Biochemist: What is the target, and where does the binder sit?

Structural biologist: It is a bacterial DUF5348 domain-containing protein, possibly just one domain of it. A nanobody sits against several strands and their neighboring loops, a surface rich in acidic and aromatic residues. The structures and binding effects we discuss are all computed, not measured.

Biochemist: Here are the sequences, each numbered sequentially along its chain.

Target: MQPLLQPLRIPAGWLVQYNNGLYEIDPNPELVPEADGWWIFKEDMLTLWHERHNRLLDVGWYPEGNLEEGHYGLVMYEGDFTGELLYEFKTRDRTVLVAEIERLLWEVSCT

Starting nanobody: QVKLEESGGGSVQTGGSLRLTCAASGRTSSIKIMGWFRQAPGKEREFVSGITLSKGLTGYADSVKGRFTISRDNAKNTVDLQMNSLKPEDTAIYYCAAKGTSYLRFVLETVDYWGQGTQVTVSS

The predicted pose of the binder on its target:
């Protein structure tokens, strides 16, 4: 069964470069079968680019597939993944992650 | 372990083109980013280009933007660097580099695996 992608409120100015890995499912090792962790909780979750401000927002799960000890990683770069790291946030809580993603997207769009 | 092997280096005149290939072997499922660094005589090794293997996102040093294009072929475990409009300043040993996680920046200090290097010489 394929879980649904996490709905996000993405303000104007952001372009989706990758959105095929942040699912609407919590990282609960007691409820997620071990065989599914590698594809549900992977490093490649969400990547958004703001062209005007040249900001790249990237979300993944680290270490990949490790539900027990892993976490969401949320980062923002200037330019691309080789640029300056402007922001880093870690959490295991999907609701907290979504709130922080949306806060950052809005913050950049309003500047 | 991961092994990276470069090919395609050589000599070319200013304005010419070369295509470098890096083939990865061994534990290739552990690689998330591949790319290229270069080192000219007497200088520090510097970033040239990188690509995320799963997402296909690319990054370039300012000095090569618009002239170099990086691409990947995940079925072959290779990345290519198409180098156009070459200048004498591009003369260097080009090293394939790989990183085992997509987390954080792809910079000299975060590279996990290096190739042996291939010489590129651009004559005036």
């Amino acid at each position: 069964m394929q879980p649904l992608l996490q709905p996000l409120r993405i303000p104007a100015g952001w372009l989706v470069q990758y959105n095929n890995g942040l699912y609407e499912i919590d990282p609960n090792p007691e409820l997620v079968p071990e065989a599914d962790g590698w594809w549900i909780f992977k490093e490649d979750m969400l990547t958004l680019w703001h062209e005007r401000h040249n900001r790249l927002l990237d979300v993944g799960w680290y270490p990949e597939g490790n539900l027990e000890e892993g976490h969401y990683g949320l980062v923002m770069y200037e330019g691309d993944f080789t640029g300056e790291l402007l922001y880093e946030f870690k959490t295991r809580d999907r609701t907290v992650l979504v709130a922080e993603i949306e806060r950052l997207l809005w913050e950049v769009s309003c500047t | 372990q991961v092994k990276l092997e470069e090919s395609g280096g050589g000599s070319v005149q200013t304005g010419g083109s070369l295509r470098l290939t890096c083939a990865a072997s061994g534990r290739t499922s552990s690689i998330k980013i591949m790319g290229w660094f270069r080192q000219a005589p007497g200088k520090e090794r510097e970033f040239v280009s990188g690509i995320t293997l799963s997402k296909g996102l690319t990054g370039y040093a300012d000095s090569v933007k618009g002239r170099f294009t990086i691409s990947r072929d995940n079925a072959k475990n290779t990345v290519d660097l198409q180098m156009n409009s070459l200048k004498p300043e591009d003369t260097a040993i080009y090293y394939c580099a790989a990183k085992g996680t997509s987390y954080l920046r792809f910079v000299l200090e975060t590279v996990d695996y290096w190739g042996q290097g291939t010489q590129v010489t651009v004559s005036s």

Substitutions are always in the nanobody. What does the first step, Gly50Glu+Ile51Met in CDR2, do?

Structural biologist: Predicted affinity decreases. Both original residues only graze the target's Phe81. Glu50 reaches target Thr82, but Met51 makes no lasting contact, and the binder's Ile33 and Phe106 lose Phe81 as its Leu57 gains it. An acid may fit poorly near target Asp80, though either substitution could be responsible.

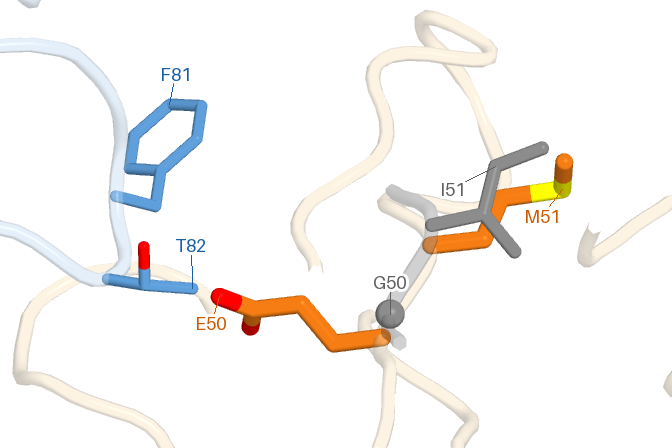
Gly50Glu+Ile51Met near target Phe81 and Thr82, with old side chains gray, new ones orange and target residues blue. These views use one predicted model apiece and draw its polar contacts as dashes; the text goes by what most predictions agree on, which may be fewer bonds.

Biochemist: What about Ser102Arg in CDR3?

Structural biologist: It is computed to be unfavorable. Serine hydrogen-bonds to target Glu43 through both backbone and side chain. Arginine stays bonded to Glu43 and adds salt bridges to target Asp44 and Asp58, but the binder's Lys55 loses its bridge to Asp44, and Phe106 leaves Phe81. Arginine may be competing for acids already paired.

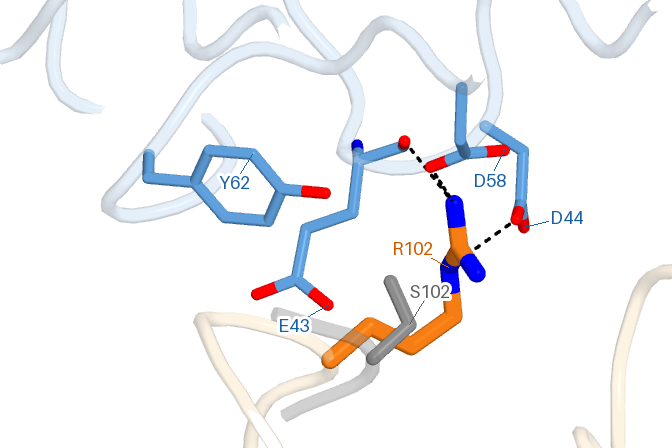
Ser102Arg with target Glu43, Asp44, Asp58 and Tyr62.

Biochemist: And Ser54Gly+Val107Asp, in CDR2 and CDR3?

Structural biologist: Predicted affinity increases, making this the current lead. Gly54 gives up serine's hydrogen bond to target Asp44, and neither residue at 107 holds a contact. Elsewhere, the binder's Tyr60 backbone bonds to target Asp80, Tyr103 meets His71 and Leu104 meets Glu88, while several contacts lapse, including the Lys55 bridge to Asp44. The loops may settle differently, but neither substitution can be credited alone.

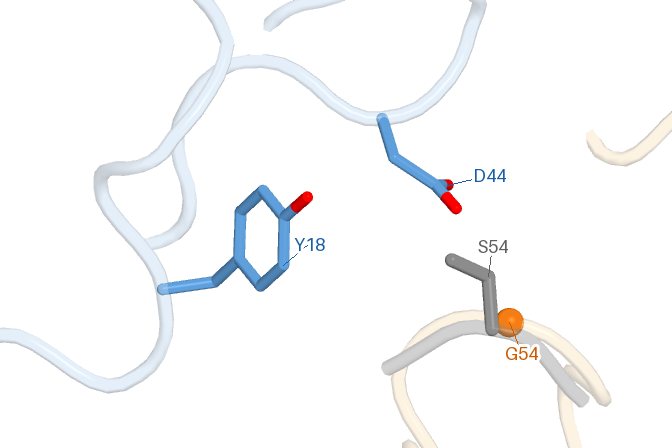
Ser54Gly beside target Tyr18 and Asp44.

Biochemist: On that lead, how does Leu57Val+Thr101Gln fare?

Structural biologist: It is predicted to be very harmful. In the lead, CDR2's Leu57 rests against target Thr47 and CDR3's Thr101 hydrogen-bonds to target Glu43. Valine shortens one side chain and glutamine lengthens the other, but the variant cannot be placed reliably, so there are no new contacts to interpret.

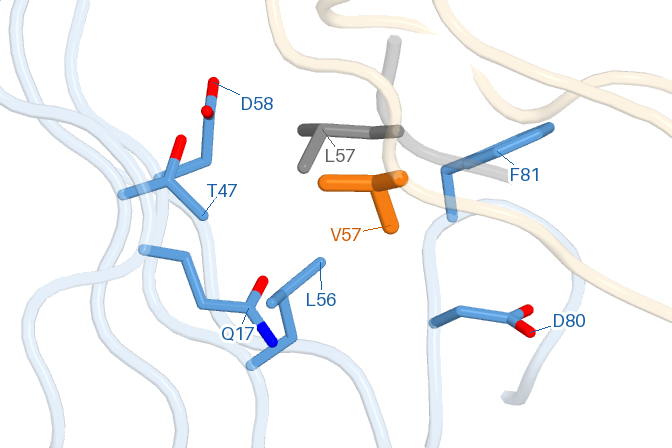
Leu57Val with nearby target residues, including Gln17, Thr47 and Phe81.

Biochemist: What happens with Thr101Ile alone?

Structural biologist: Predicted affinity decreases sharply. Isoleucine keeps threonine's branching but lacks its hydroxyl, so the hydrogen bond to target Glu43 disappears with nothing in its place. The binder's Tyr103 and Leu104 also slip from His71 and Glu88. I infer that a short polar side chain helps hold CDR3 here.

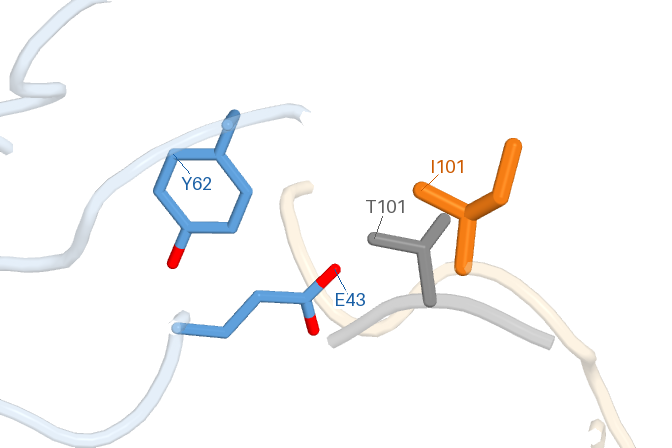
Thr101Ile near target Glu43 and Tyr62.

Biochemist: Next is Lys55Arg+Tyr103His, in CDR2 and CDR3.

Structural biologist: That pair is computed to be strongly unfavorable. Arg55 retains lysine's contacts with target Tyr18, Asp44, Thr47 and Asp58, adding a salt bridge to Asp44. His103 keeps target Tyr62 and the hydrogen bond to Glu88, and gains a backbone bond to Tyr77, but no longer reaches His71, Gly73 or Lys90. The smaller ring is a plausible culprit, though it is not isolated.

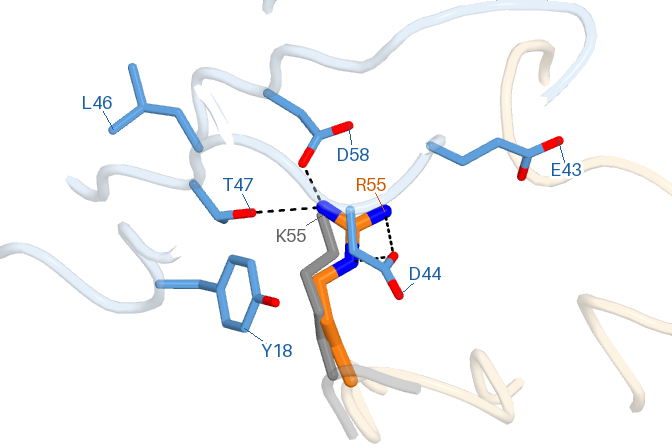
Lys55Arg among target residues including Tyr18, Asp44, Thr47 and Asp58.

Biochemist: What comes of Gly54Leu+Leu104Val?

Structural biologist: The predicted effect is harmful. Leu54 leans on target Asp44, which glycine only skims, and the binder's Lys55 trades packing for a salt bridge there. In CDR3, Val104 loses leucine's contacts with target Leu85 and Glu88. Valine may be too short, and a greasy leucine may suit the acidic Asp44 poorly.

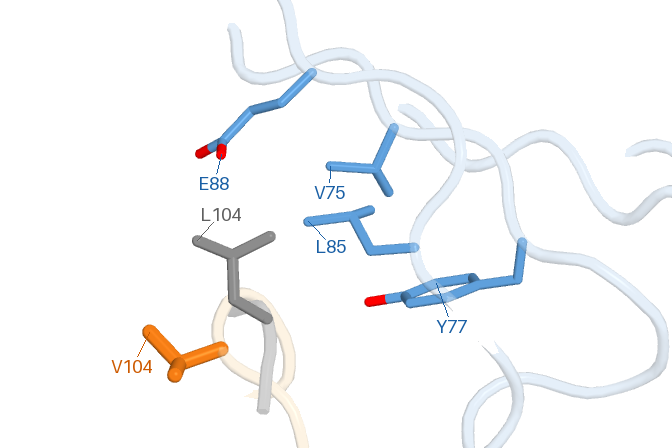
Leu104Val with target Val75, Tyr77, Leu85 and Glu88.

Biochemist: And Ile33Trp+Ile51Asn, in CDR1 and CDR2?

Structural biologist: Predicted affinity decreases a great deal. Ile33 sits against target Phe81, whereas the bulkier tryptophan only brushes it, as both residues at 51 do. The binder's Leu57 and Phe106 pick up Phe81, but Lys55 loses target Tyr18 and Thr47, and Tyr60 loses Asp80. Position 51 usually faces a nanobody's core, so asparagine may unsettle CDR2.

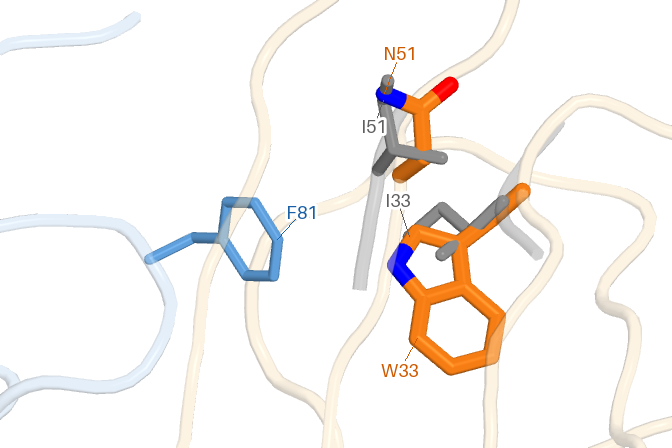
Ile33Trp+Ile51Asn around target Phe81.

Biochemist: How about Lys32His+Thr52Asn, in the same loops?

Structural biologist: This is predicted to be harmless, with no clear gain, so the lead stays. His32 still lies against target Glu43 and replaces lysine's salt bridge to Glu64 with a hydrogen bond. Asn52 only grazes target Asp44 and Phe81, where threonine nestles against Phe81. Both positions seem to tolerate some change, unless their effects cancel.

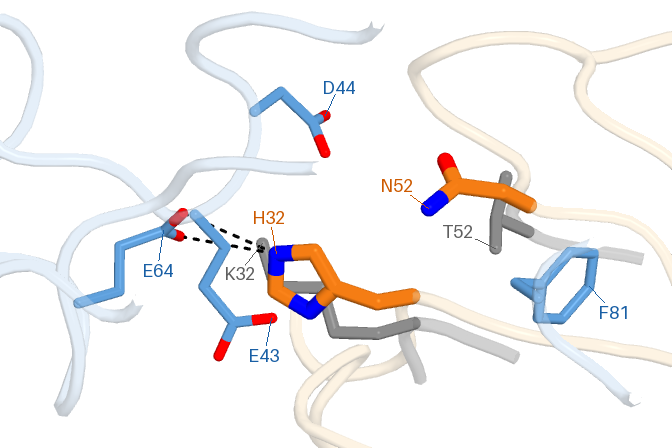
Lys32His+Thr52Asn with target Glu43, Asp44, Glu64 and Phe81.

Biochemist: What does Lys55Gly+Tyr103His do?

Structural biologist: It is computed to be highly unfavorable, and no trustworthy binding geometry emerges. Glycine removes the side chain that bridges to target Asp58 and bonds to Thr47, while histidine shrinks the ring lying across Tyr62 and Lys90. Both His103 variants fare badly, which suggests tyrosine matters, but each also alters Lys55.

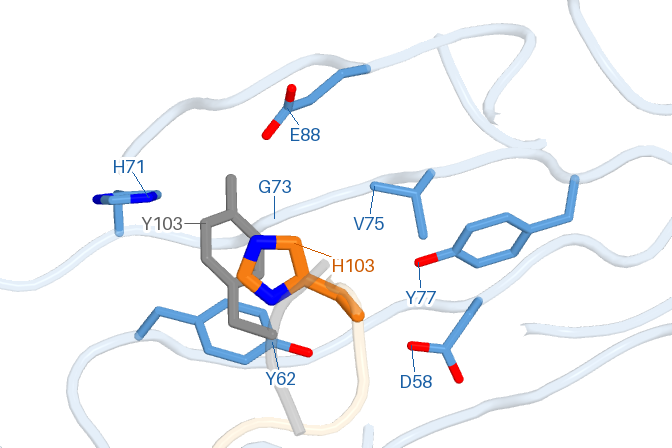
Tyr103His among target residues including Tyr62, His71, Gly73 and Glu88.

Biochemist: Then take Lys32Arg+Ser102Trp.

Structural biologist: Predicted affinity decreases steeply. Arg32 keeps the salt bridge to target Glu64 and adds another to Glu43. Trp102 abandons serine's hydrogen bonds to Glu43 and lies against target Asp58 and Phe81, while neighboring CDR3 contacts rearrange. Together with Ser102Arg, this suggests that large side chains fit poorly at 102.

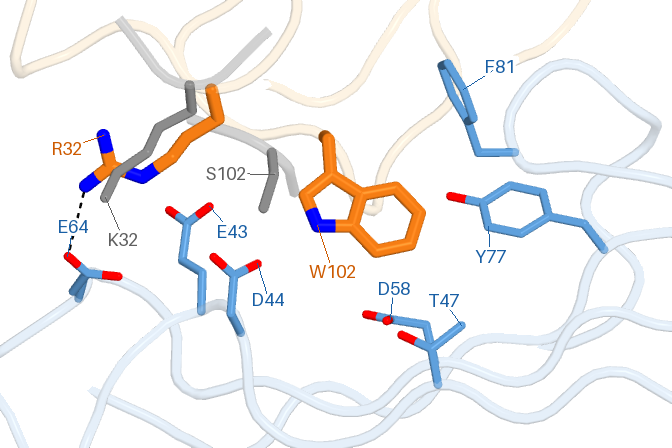
Lys32Arg+Ser102Trp with target residues including Glu43, Asp58, Glu64 and Phe81.

Biochemist: What about Ser102Thr+Leu104Met?

Structural biologist: The pair is predicted to be helpful and joins the current lead. Thr102 preserves serine's bonds to target Glu43 and adds a hydrogen bond to Tyr62. Met104 has no persistent contact in this model, losing leucine's hold on Leu85 and Glu88, while the binder's Arg105 bonds to the backbone of target Thr82. The small hydroxyl side chain offers an explanation, but methionine's share is unknown.

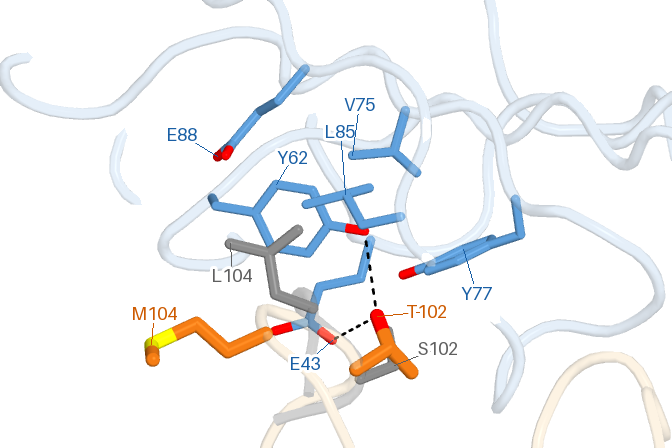
Ser102Thr+Leu104Met with target residues including Glu43, Tyr62, Leu85 and Glu88.

Biochemist: From there, what does Gly50Tyr do?

Structural biologist: Predicted affinity increases, and it is carried forward. Where glycine scarcely reaches target Phe81, tyrosine lies along Asp80, Phe81 and Thr82 and hydrogen-bonds to the Phe81 backbone. The binder's Ile33 and Leu57 give up Phe81, and Tyr60 loses its bond to Asp80. The ring probably fills space against this loop in a way the earlier glutamate cannot.

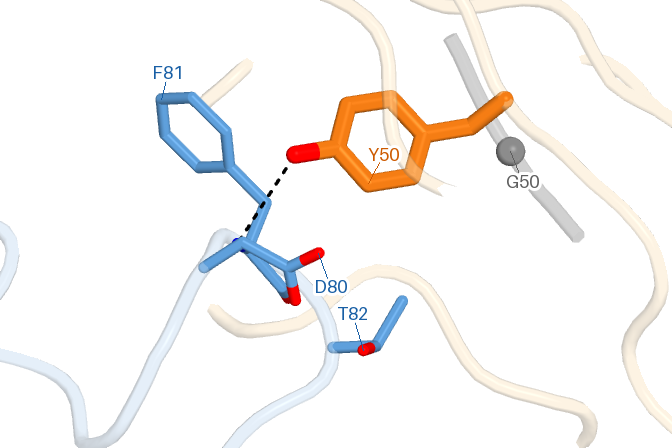
Gly50Tyr beside target Asp80, Phe81 and Thr82.

Biochemist: And Arg105Tyr+Phe106Arg in CDR3?

Structural biologist: It is predicted to be severely harmful. In the lead, Arg105 lies against target Tyr77 and Gly83, and Phe106 makes a backbone-to-backbone hydrogen bond with Phe81. Now Tyr105 touches Phe81 and bonds to Tyr77 through backbone, while Arg106 sits by Leu85, without the Phe81 bond. Exchanging the charged and aromatic positions seems to shift the loop.

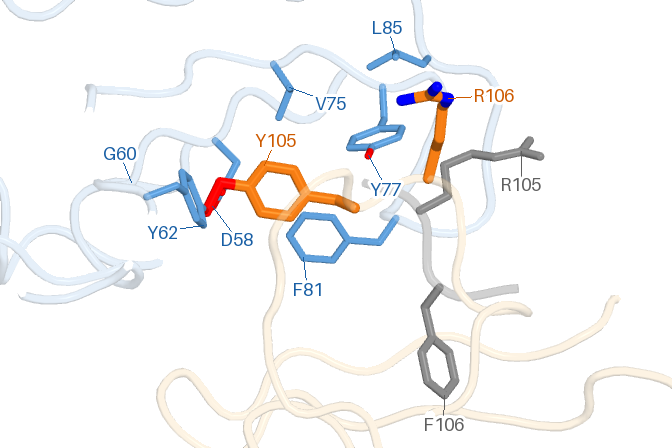
Arg105Tyr+Phe106Arg with target residues including Tyr77, Phe81 and Leu85.

Biochemist: How does Gly59Asn+Tyr103Phe compare?

Structural biologist: Predicted affinity decreases. Asn59, at the edge of CDR2, hydrogen-bonds to target Asp80, which glycine hardly reaches, and the binder's Tyr50 bonds there too. Phe103 keeps target Tyr62 and Lys90 and still touches Glu88, but has no hydroxyl to bond with it. That loss may outweigh the gains, although asparagine could carry its own cost.

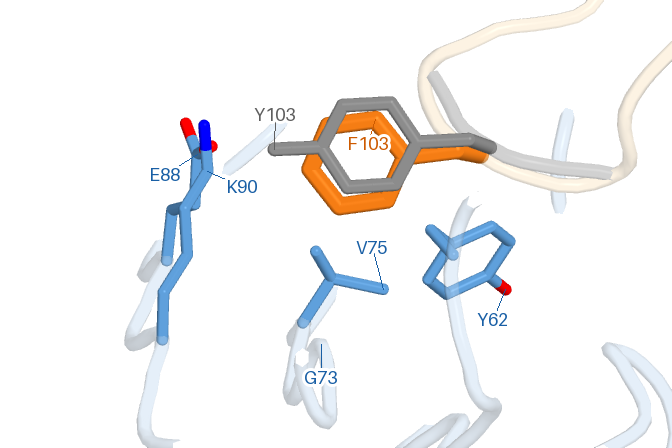
Tyr103Phe with target residues including Tyr62, Glu88 and Lys90.

Biochemist: What about Gly54Leu+Leu57Glu?

Structural biologist: That is computed to be very unfavorable. Leu54 again presses on target Asp44, while Glu57 keeps only a faint touch on Gln17 and Thr47, where leucine fits snugly. Losing that packing and bringing another acid to an acidic surface could both hurt, as could the bulk at 54.

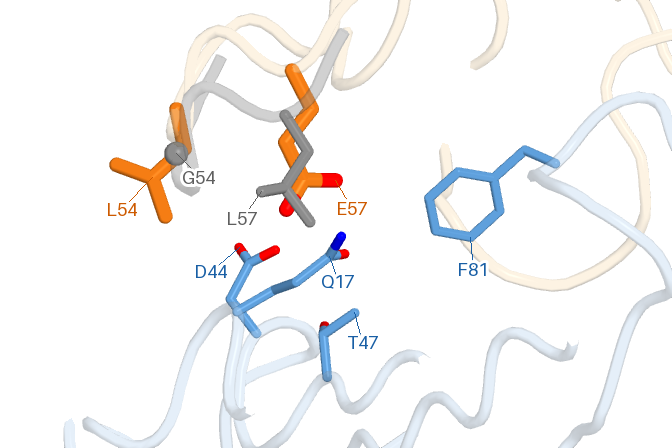
Gly54Leu+Leu57Glu with target Gln17, Asp44, Thr47 and Phe81.

Biochemist: Which design comes out best overall?

Structural biologist: The one carrying Gly50Tyr+Ser54Gly+Ser102Thr+Leu104Met+Val107Asp. Its predicted affinity is far above the start's, and its interface is modelled confidently.

Final nanobody: QVKLEESGGGSVQTGGSLRLTCAASGRTSSIKIMGWFRQAPGKEREFVSYITLGKGLTGYADSVKGRFTISRDNAKNTVDLQMNSLKPEDTAIYYCAAKGTTYMRFDLETVDYWGQGTQVTVSS

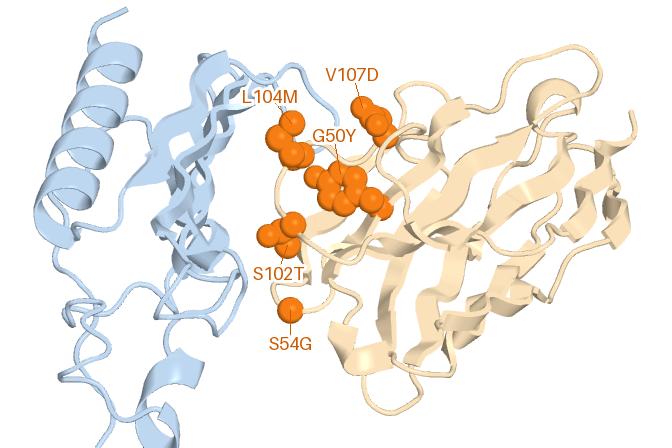
The whole final complex, with the target pale blue, the binder pale orange and side chains that differ from the start as orange spheres.

Biochemist: So what does this target want from a binder?

Structural biologist: In CDR3, the predictions favor small hydroxyl side chains at 101 and 102 facing target Glu43, and tyrosine at 103 spanning Tyr62 and Lys90 while bonding to Glu88. Met104, which touches target Leu85 in the final model, Arg105 and Phe106 continue the interface toward Tyr77 and Phe81.

In CDR2, they favor tyrosine at 50 against the target's Asp80 to Thr82 loop, glycine at 54, lysine at 55 paired with Asp58, and leucine at 57 against Gln17 and Thr47. CDR1's Lys32 pairs with target Glu64 but appears more flexible in what it accepts.

The predictions argue against isoleucine at 101 and bulk at 102. Less certainly, because the substitutions come in pairs, they disfavor acids at 50 or 57, leucine at 54, and replacing Ile51, Tyr103 or the Arg105 and Phe106 pair. Although the site is acidic, no variant with an added arginine improves predicted affinity, so fit and well-placed hydrogen bonds seem to matter more than extra salt bridges.